# Editing a minibinder against a putative anti-sigma factor antagonist

A serine stands at the start of a helix in this target, a putative anti-sigma factor antagonist from an unclassified bacterium. It offers both side-chain and backbone hydrogen-bonding groups beside a largely nonpolar surface. All structures and binding effects described here were computed, and none was checked by experiment.

Target sequence: MELMIERDGARVNIKPEEEIHFDNYKEVEAAIVKEIEAGATEVSLDLSNVTTLYSMTLGMFNKIAAAISEKGGRFVLTNINSDIRKVMKATRLDKIITVR

Starting binder, 68 residues: MAEELAEEFVGRARKESDKSKLESLRKEMKELFYELIAKASSSEERGRYFEVFKEAEAIILELERQAN

A model of the two together, with the target as the first chain:
Amino acid sequence: MELMIERDGARVNIKPEEEIHFDNYKEVEAAIVKEIEAGATEVSLDLSNVTTLYSMTLGMFNKIAAAISEKGGRFVLTNINSDIRKVMKATRLDKIITVR
Amino acid sequence: MAEELAEEFVGRARKESDKSKLESLRKEMKELFYELIAKASSSEERGRYFEVFKEAEAIILELERQAN
Repeated sequence: MELMIERDGARVNIKPEEEIHFDNYKEVEAAIVKEIEAGATEVSLDLSNVTTLYSMTLGMFNKIAAAISEKGGRFVLTNINSDIRKVMKATRLDKIITVR
Repeated sequence: MAEELAEEFVGRARKESDKSKLESLRKEMKELFYELIAKASSSEERGRYFEVFKEAEAIILELERQAN
């Protein structure tokens, strides 16, 4: 899958160029983990091309949030639609992931 | 429990051939899993619920793809 990655010091913005689903979410996860391991203190995932979060994507978010929190960092979601916002609230993932 | 919930919905989904009804089953299961996940006491417990949910959701999505 195509990912746009922009780095500004310890802040990294990652934008998937397509929907995230079962055959590509591991690529997104790997890209984010790589940035965390490289020392990123804030990783933002731009979801402007994503309309639906499936369970594997939510599970990935849970793992990423735990991993970056262990390093004192922050996982951020940007450009989410109203359905995704409702999901983050319903699962309480908005308590551990910053939603902008 | 999460495993029993998933087995119930997958079992119902395997008996269904209507794409719209399969979508409704998946959405109903999703709502119940979101409630379970919201009540999880740890990141590890959430992760376990997501793994069960992921397996069940994948099965039902494939049945939807095959349906009329």

The binder's second helix lay against target Leu58, Val87 and Ala90 through Arg92, while its third ran from target Asn62 to that serine, Ser55. Each variant was made from the best design so far, called the parent, and compared with it.

## 1. A38W, F50E, E51Y

Binder Ala38 rested on target Thr91 and Arg92, Phe50 covered target Leu58, Gly59, Asn62 and Leu93, and Glu51 grazed target Lys63. The predicted effect was strongly negative, and no reliable complex emerged. Tryptophan may have crowded a tight spot, or glutamate may have been costly to bury against the leucines.

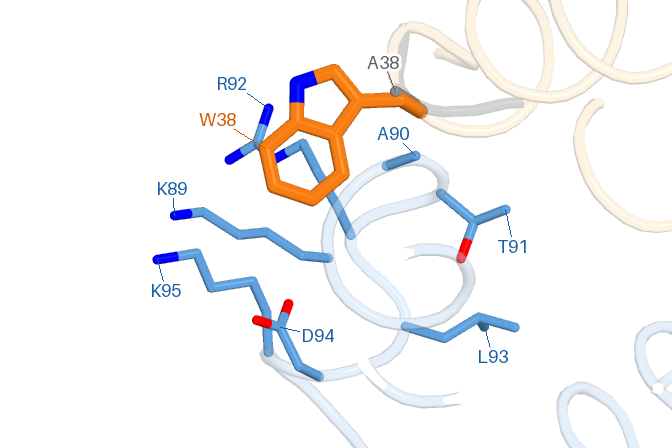
A38W near target Thr91 and Arg92, with the variant laid onto the parent's pose (old side chain gray, new one orange, target blue). In every panel, a dashed line is a polar contact in that particular model; a bond that most other predictions lack is treated as absent in the text.

## 2. S43L, L61Y

Binder Ser43 made a backbone hydrogen bond to target Asn62, and Leu61 had no steady partner. Predicted binding was much weaker. Tyr61 reached target Phe22, but Leu43 lacked the hydrogen bond and only brushed target Asn62, Ala66 and Ile96. Losing that bond may have outweighed the aromatic contact, though neither edit was tested alone.

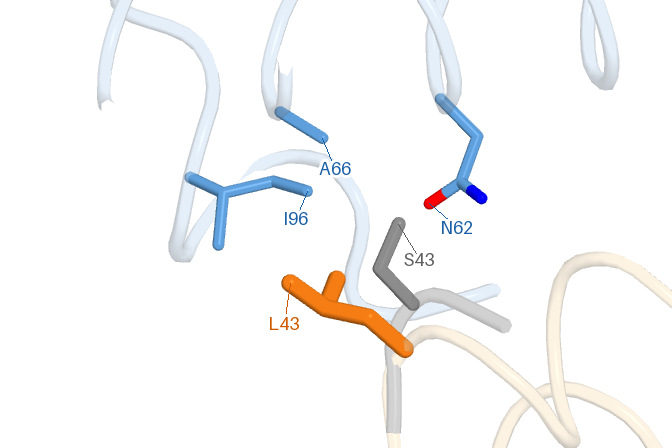
S43L beside target Asn62, Ala66 and Ile96.

## 3. I37F, L61K

Binder Ile37 leaned on target Thr91, while Leu61 made no lasting contact. This variant was a far poorer predicted binder, with no trustworthy placement on the target. A rigid ring may have fitted badly beside Thr91, but the new lysine could also have been responsible.

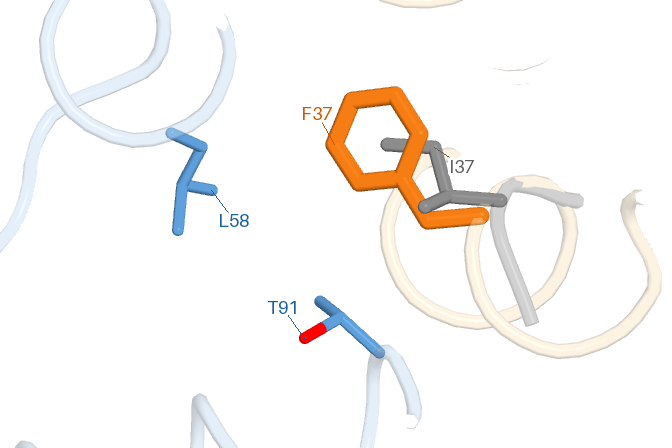
I37F with target Leu58 and Thr91.

## 4. Y34W, I37N, G47F

Binder Tyr34 spanned target Leu58, Val87, Ala90 and Thr91. Ile37 shared Thr91, and Gly47 just reached target Asn62. Predicted affinity decreased sharply, and the binding mode was unresolved. Larger rings at 34 and 47 could have held the proteins apart, while asparagine removed nonpolar surface at 37.

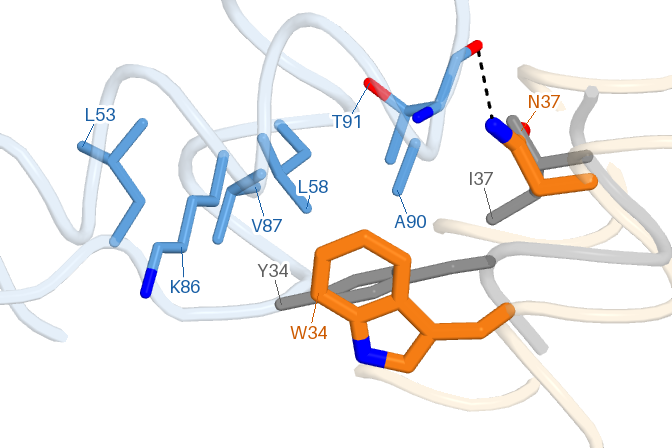
Y34W and I37N near target Leu58, Val87, Ala90 and Thr91.

## 5. R46I, G47Q, F50M

All three binder residues faced target Asn62. Arg46 hydrogen-bonded to it, Gly47 skimmed it, and Phe50 lay against it and target Leu58, Gly59 and Leu93. The combination was predicted to be highly deleterious and gave no dependable pose. Isoleucine cannot replace arginine's side-chain hydrogen bond, which was one plausible cause.

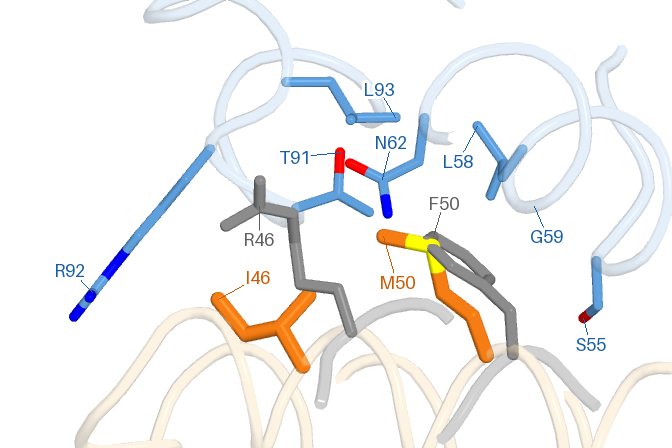
F50M and R46I around target Leu58, Gly59, Asn62 and Leu93.

## 6. Y34L, K54M

Binder Tyr34 covered the target patch from Leu58 to Thr91, and Lys54 lay against target Met56. Predicted binding was far weaker.

The binder shifted, leaving Leu34 in marginal contact with target Val87, Ala90 and Thr91, and Met54 on target Ser55. Binder Ile37 and Ala38 lost their contacts. Binder Lys30 gained a hydrogen bond to target Thr52, but binder Arg46 came against the like-charged target Arg92. Leucine may have been too small to keep the second helix seated.

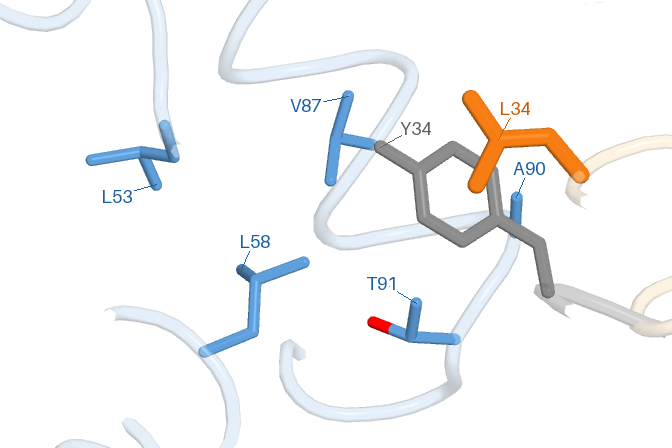
Y34L facing target Leu58, Val87, Ala90 and Thr91.

## 7. I37M, R46I

Binder Ile37 touched target Thr91, and Arg46 hydrogen-bonded to target Asn62. The predicted effect was again strongly negative, without a credible complex. R46I had now appeared in two such variants, suggesting that the arginine mattered, although methionine at 37 was not cleared.

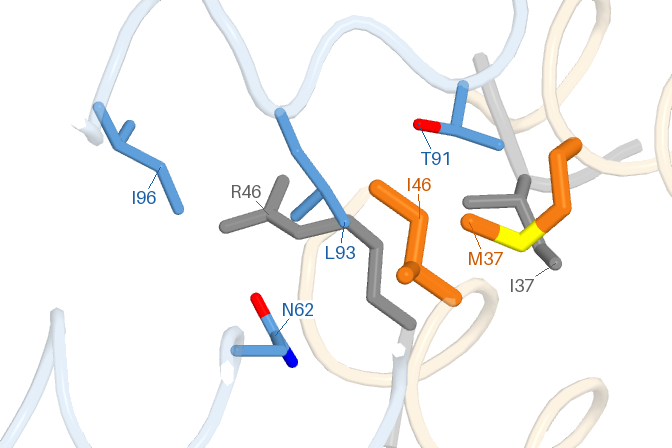
R46I and I37M near target Asn62, Thr91, Leu93 and Ile96.

## 8. F50L, F53L

Binder Phe50 sat over target Leu58, Gly59, Asn62 and Leu93, and Phe53 rested on target Ser55. Predicted affinity increased, and this variant became the parent.

Leu50 kept those partners except Leu93, and binder Leu53 stayed on Ser55. With no contact gained, the reason was not evident. Leucines may have fitted this stretch of target helix more comfortably than rings while remaining hydrophobic.

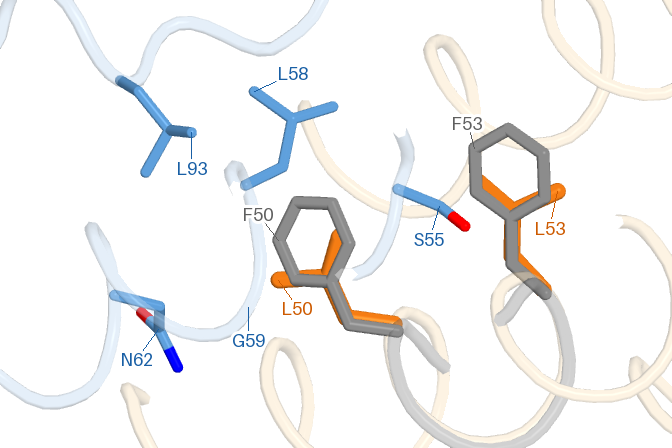
F50L and F53L against target Ser55, Leu58, Gly59, Asn62 and Leu93.

## 9. M1S, E23I

Neither Met1, at the binder's N-terminus, nor Glu23, in its second helix, had a steady target contact. The pair was predicted to be beneficial and was carried forward. The new residues also stayed off the target, so contacts did not explain the gain.

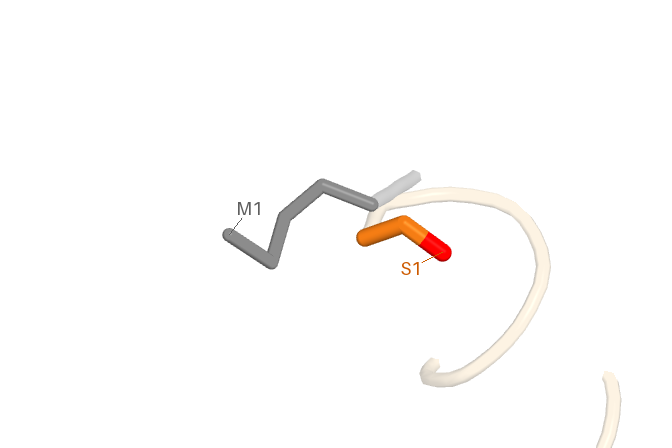
M1S, with no target residue close enough to be drawn.

## 10. E51P, K54R, E57S

Binder Glu51 had no steady partner, Lys54 touched target Met56, and Glu57 hydrogen-bonded to the side chain and backbone of target Ser55. Predicted affinity decreased steeply, and the binder could not be placed with confidence. Proline probably disturbed the third helix, and serine may have been too short to take over from glutamate.

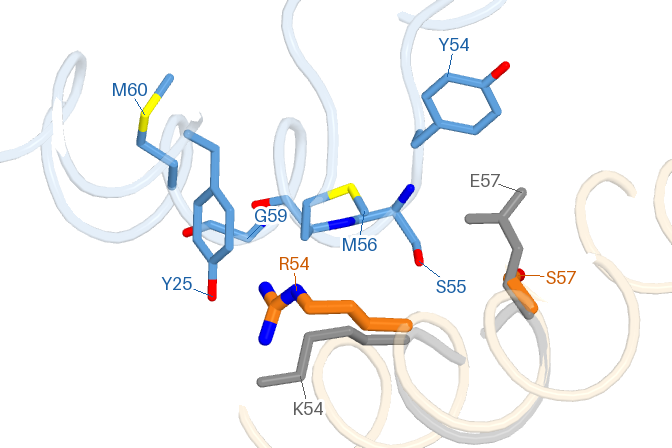
K54R and E57S near target Tyr54, Ser55 and Met56, with the variant laid onto the parent's pose.

## 11. S43F, K54S, A58R

Binder Ser43 held its backbone hydrogen bond to target Asn62, Lys54 rested on target Met56, and Ala58 had no regular contact. The result was a better predicted binder and the new parent.

Phe43 kept the bond and spread over target Ala65, Ala66, Ser69 and Ile96. Ser54 nestled against target Ser55 and Met56, hydrogen-bonding to their backbone. Binder Arg58 lay on target Phe22, and Arg46 added contact with target Leu93. Backbone amides at the start of a helix lack partners within it, which may explain why a small hydroxyl suited position 54. Any of the edits could have contributed.

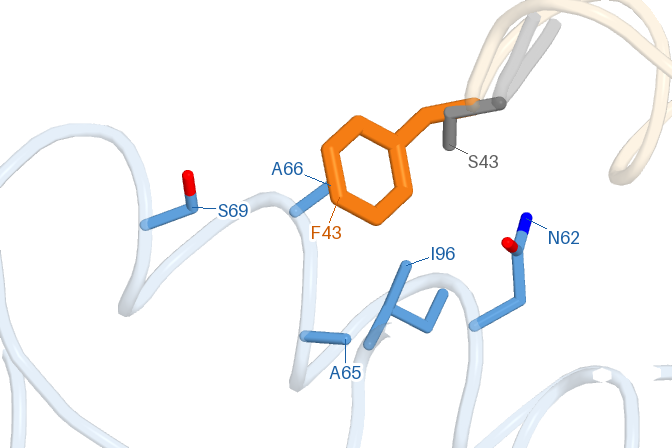
S43F among target Asn62, Ala65, Ala66, Ser69 and Ile96.

## 12. Y34V, L50V

Binder Tyr34 and Leu50 both touched target Leu58. The tyrosine also covered target Val87, Ala90 and Thr91, and the leucine covered Gly59 and Asn62. Predicted binding was much weaker.

Val34 lost Leu58 and Val87, Val50 lost Asn62, and binder Ser54 no longer rested on target Met56. Valine was probably too short for these surfaces, and it also favors helices less than leucine does.

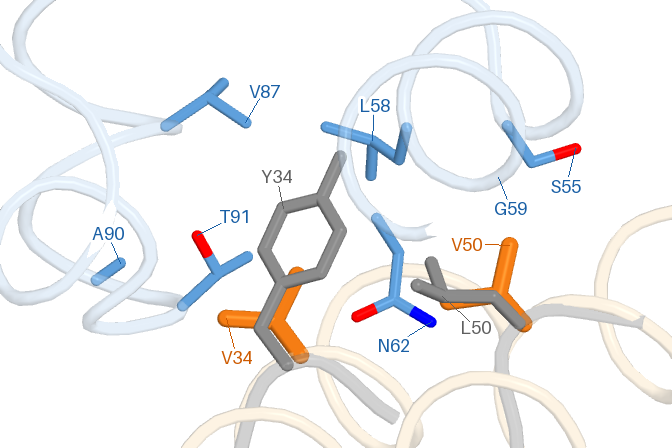
Y34V and L50V near target Leu58, Gly59, Asn62, Val87, Ala90 and Thr91.

## 13. Y34R, A38S, R58E

Binder Tyr34 occupied its nonpolar patch, Ala38 met target Thr91 and Arg92, and Arg58 lay on target Phe22. These edits were predicted to be strongly deleterious.

Arg34 retained only Thr91, while Ser38 kept alanine's partners. Glu58 scarcely reached Phe22, and binder Leu61, which touched that ring in the parent, lost it too. Shedding packing in both regions likely accounted for the decline.

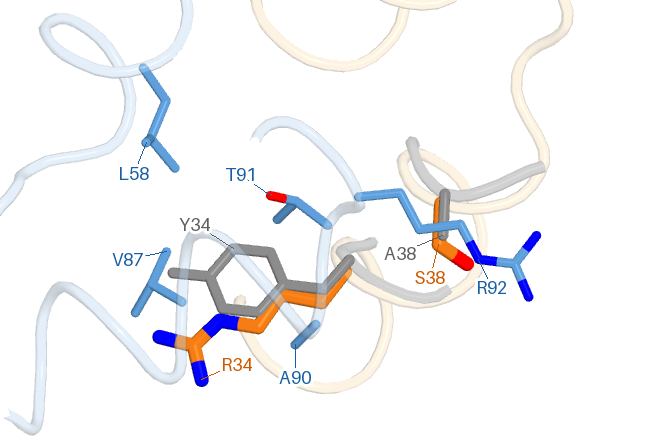
Y34R and A38S beside target Leu58, Val87, Ala90, Thr91 and Arg92.

## 14. Y34D, R58D

Aspartate replaced both binder Tyr34, on target Leu58, Val87, Ala90 and Thr91, and binder Arg58, on target Phe22. The variant was a much poorer predicted binder.

Asp34 touched only Thr91, Asp58 had no steady partner, and binder Ser54 lost its packing on target Ser55 and its backbone hydrogen bonds. Short, charged side chains seemed ill suited to either nonpolar surface.

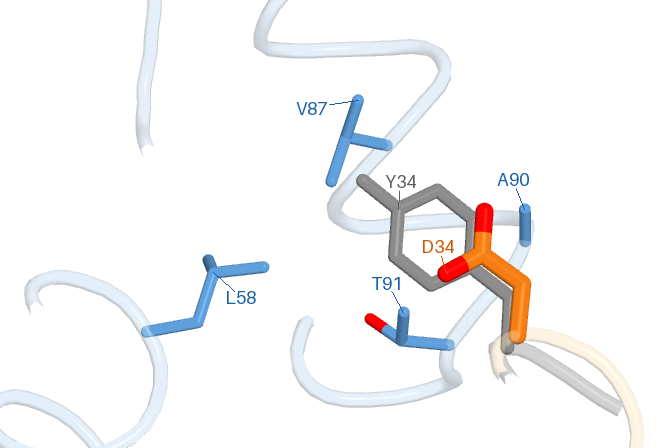
Y34D opposite target Leu58, Val87, Ala90 and Thr91.

## 15. F43S, E62D

Binder Phe43 covered target Ala65, Ala66, Ser69 and Ile96 and hydrogen-bonded through its backbone to target Asn62. Binder Glu62 had no steady contact. The pair was predicted to be roughly neutral, and the parent was retained.

Ser43 gave up the packing but kept the bond, and Asp62 stayed off the target. The ring therefore appeared dispensable, hinting that the gain in variant 11 came mainly from K54S, A58R or both.

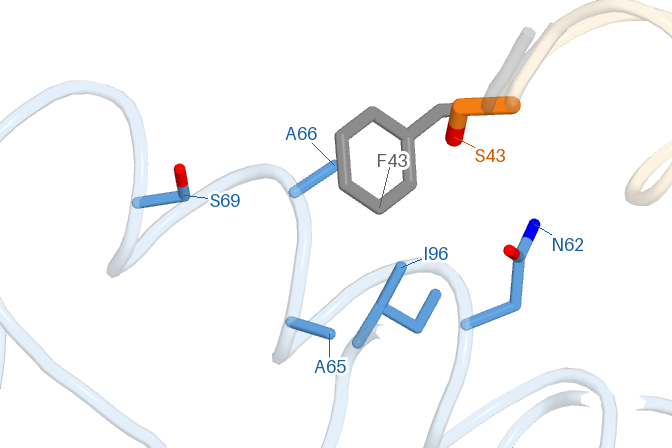
F43S beside target Asn62, Ala65, Ala66, Ser69 and Ile96.

## 16. L53Q, L61E

Binder Leu53 touched target Ser55, and Leu61 lay against target Phe22 and Tyr54. The predicted effect was negative.

Gln53 stayed on Ser55, but Glu61 left the aromatic pair. Binder Ser54 traded its backbone hydrogen bonds and its packing on Ser55 for a bond to that serine's side chain. Loss of hydrophobic cover at 61 was a likely cause, though glutamine may have contributed.

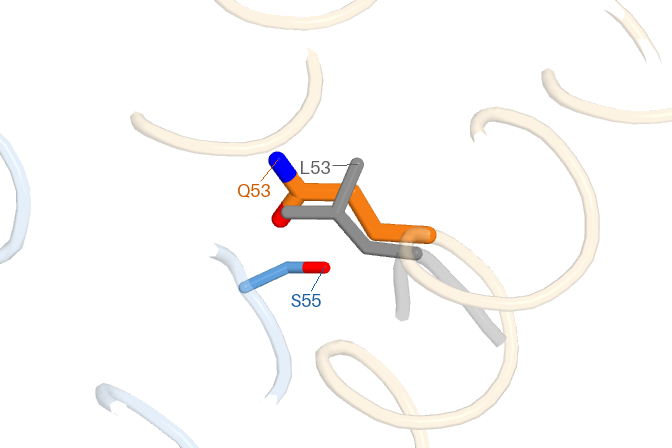
L53Q next to target Ser55.

## The resulting design

Variant 11 was the best overall, carrying M1S, E23I, S43F, F50L, F53L, K54S and A58R. It was a far better predicted binder than the start, with a confidently modeled interface.

Final sequence: SAEELAEEFVGRARKESDKSKLISLRKEMKELFYELIAKASSFEERGRYLEVLSEAERIILELERQAN

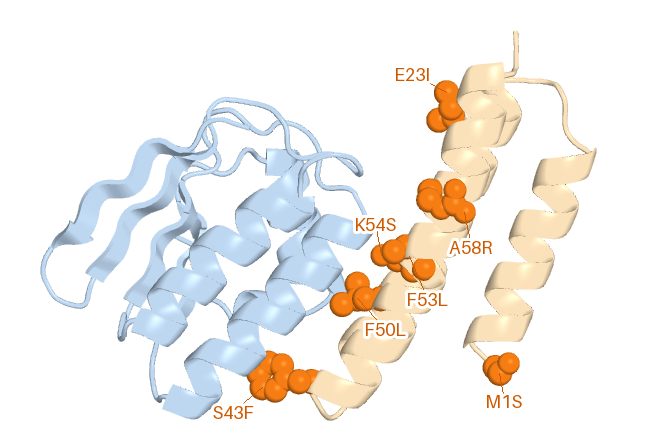
The final complex, with the target pale blue, the binder pale orange and side chains that differ from the start as orange spheres.

## What the predictions favor

On the binder's second helix, the predictions favored Tyr34 across target Leu58, Val87, Ala90 and Thr91, supported by Ile37 and a small Ala38. Every variant replacing the tyrosine fared much worse, although each carried other edits.

Around target Asn62, they favored hydrogen bonds from binder Arg46 and the backbone of position 43, where serine and phenylalanine served about equally. Leucines at binder positions 50 and 53 were jointly preferred to phenylalanines.

At target Ser55 and Met56, the favored partners were binder Ser54 and Glu57, both able to hydrogen-bond to the backbone. Beyond them, binder Arg58 and Leu61 covered target Phe22, with the leucine also reaching target Tyr54.

The predictions argued against short or charged residues at binder position 34, valine or glutamate at 50, acidic residues at 58 and 61, loss of Arg46, bulk at 38 or 47, and proline within the third helix. These cautions all came from combined edits, so each is an inference about the individual position.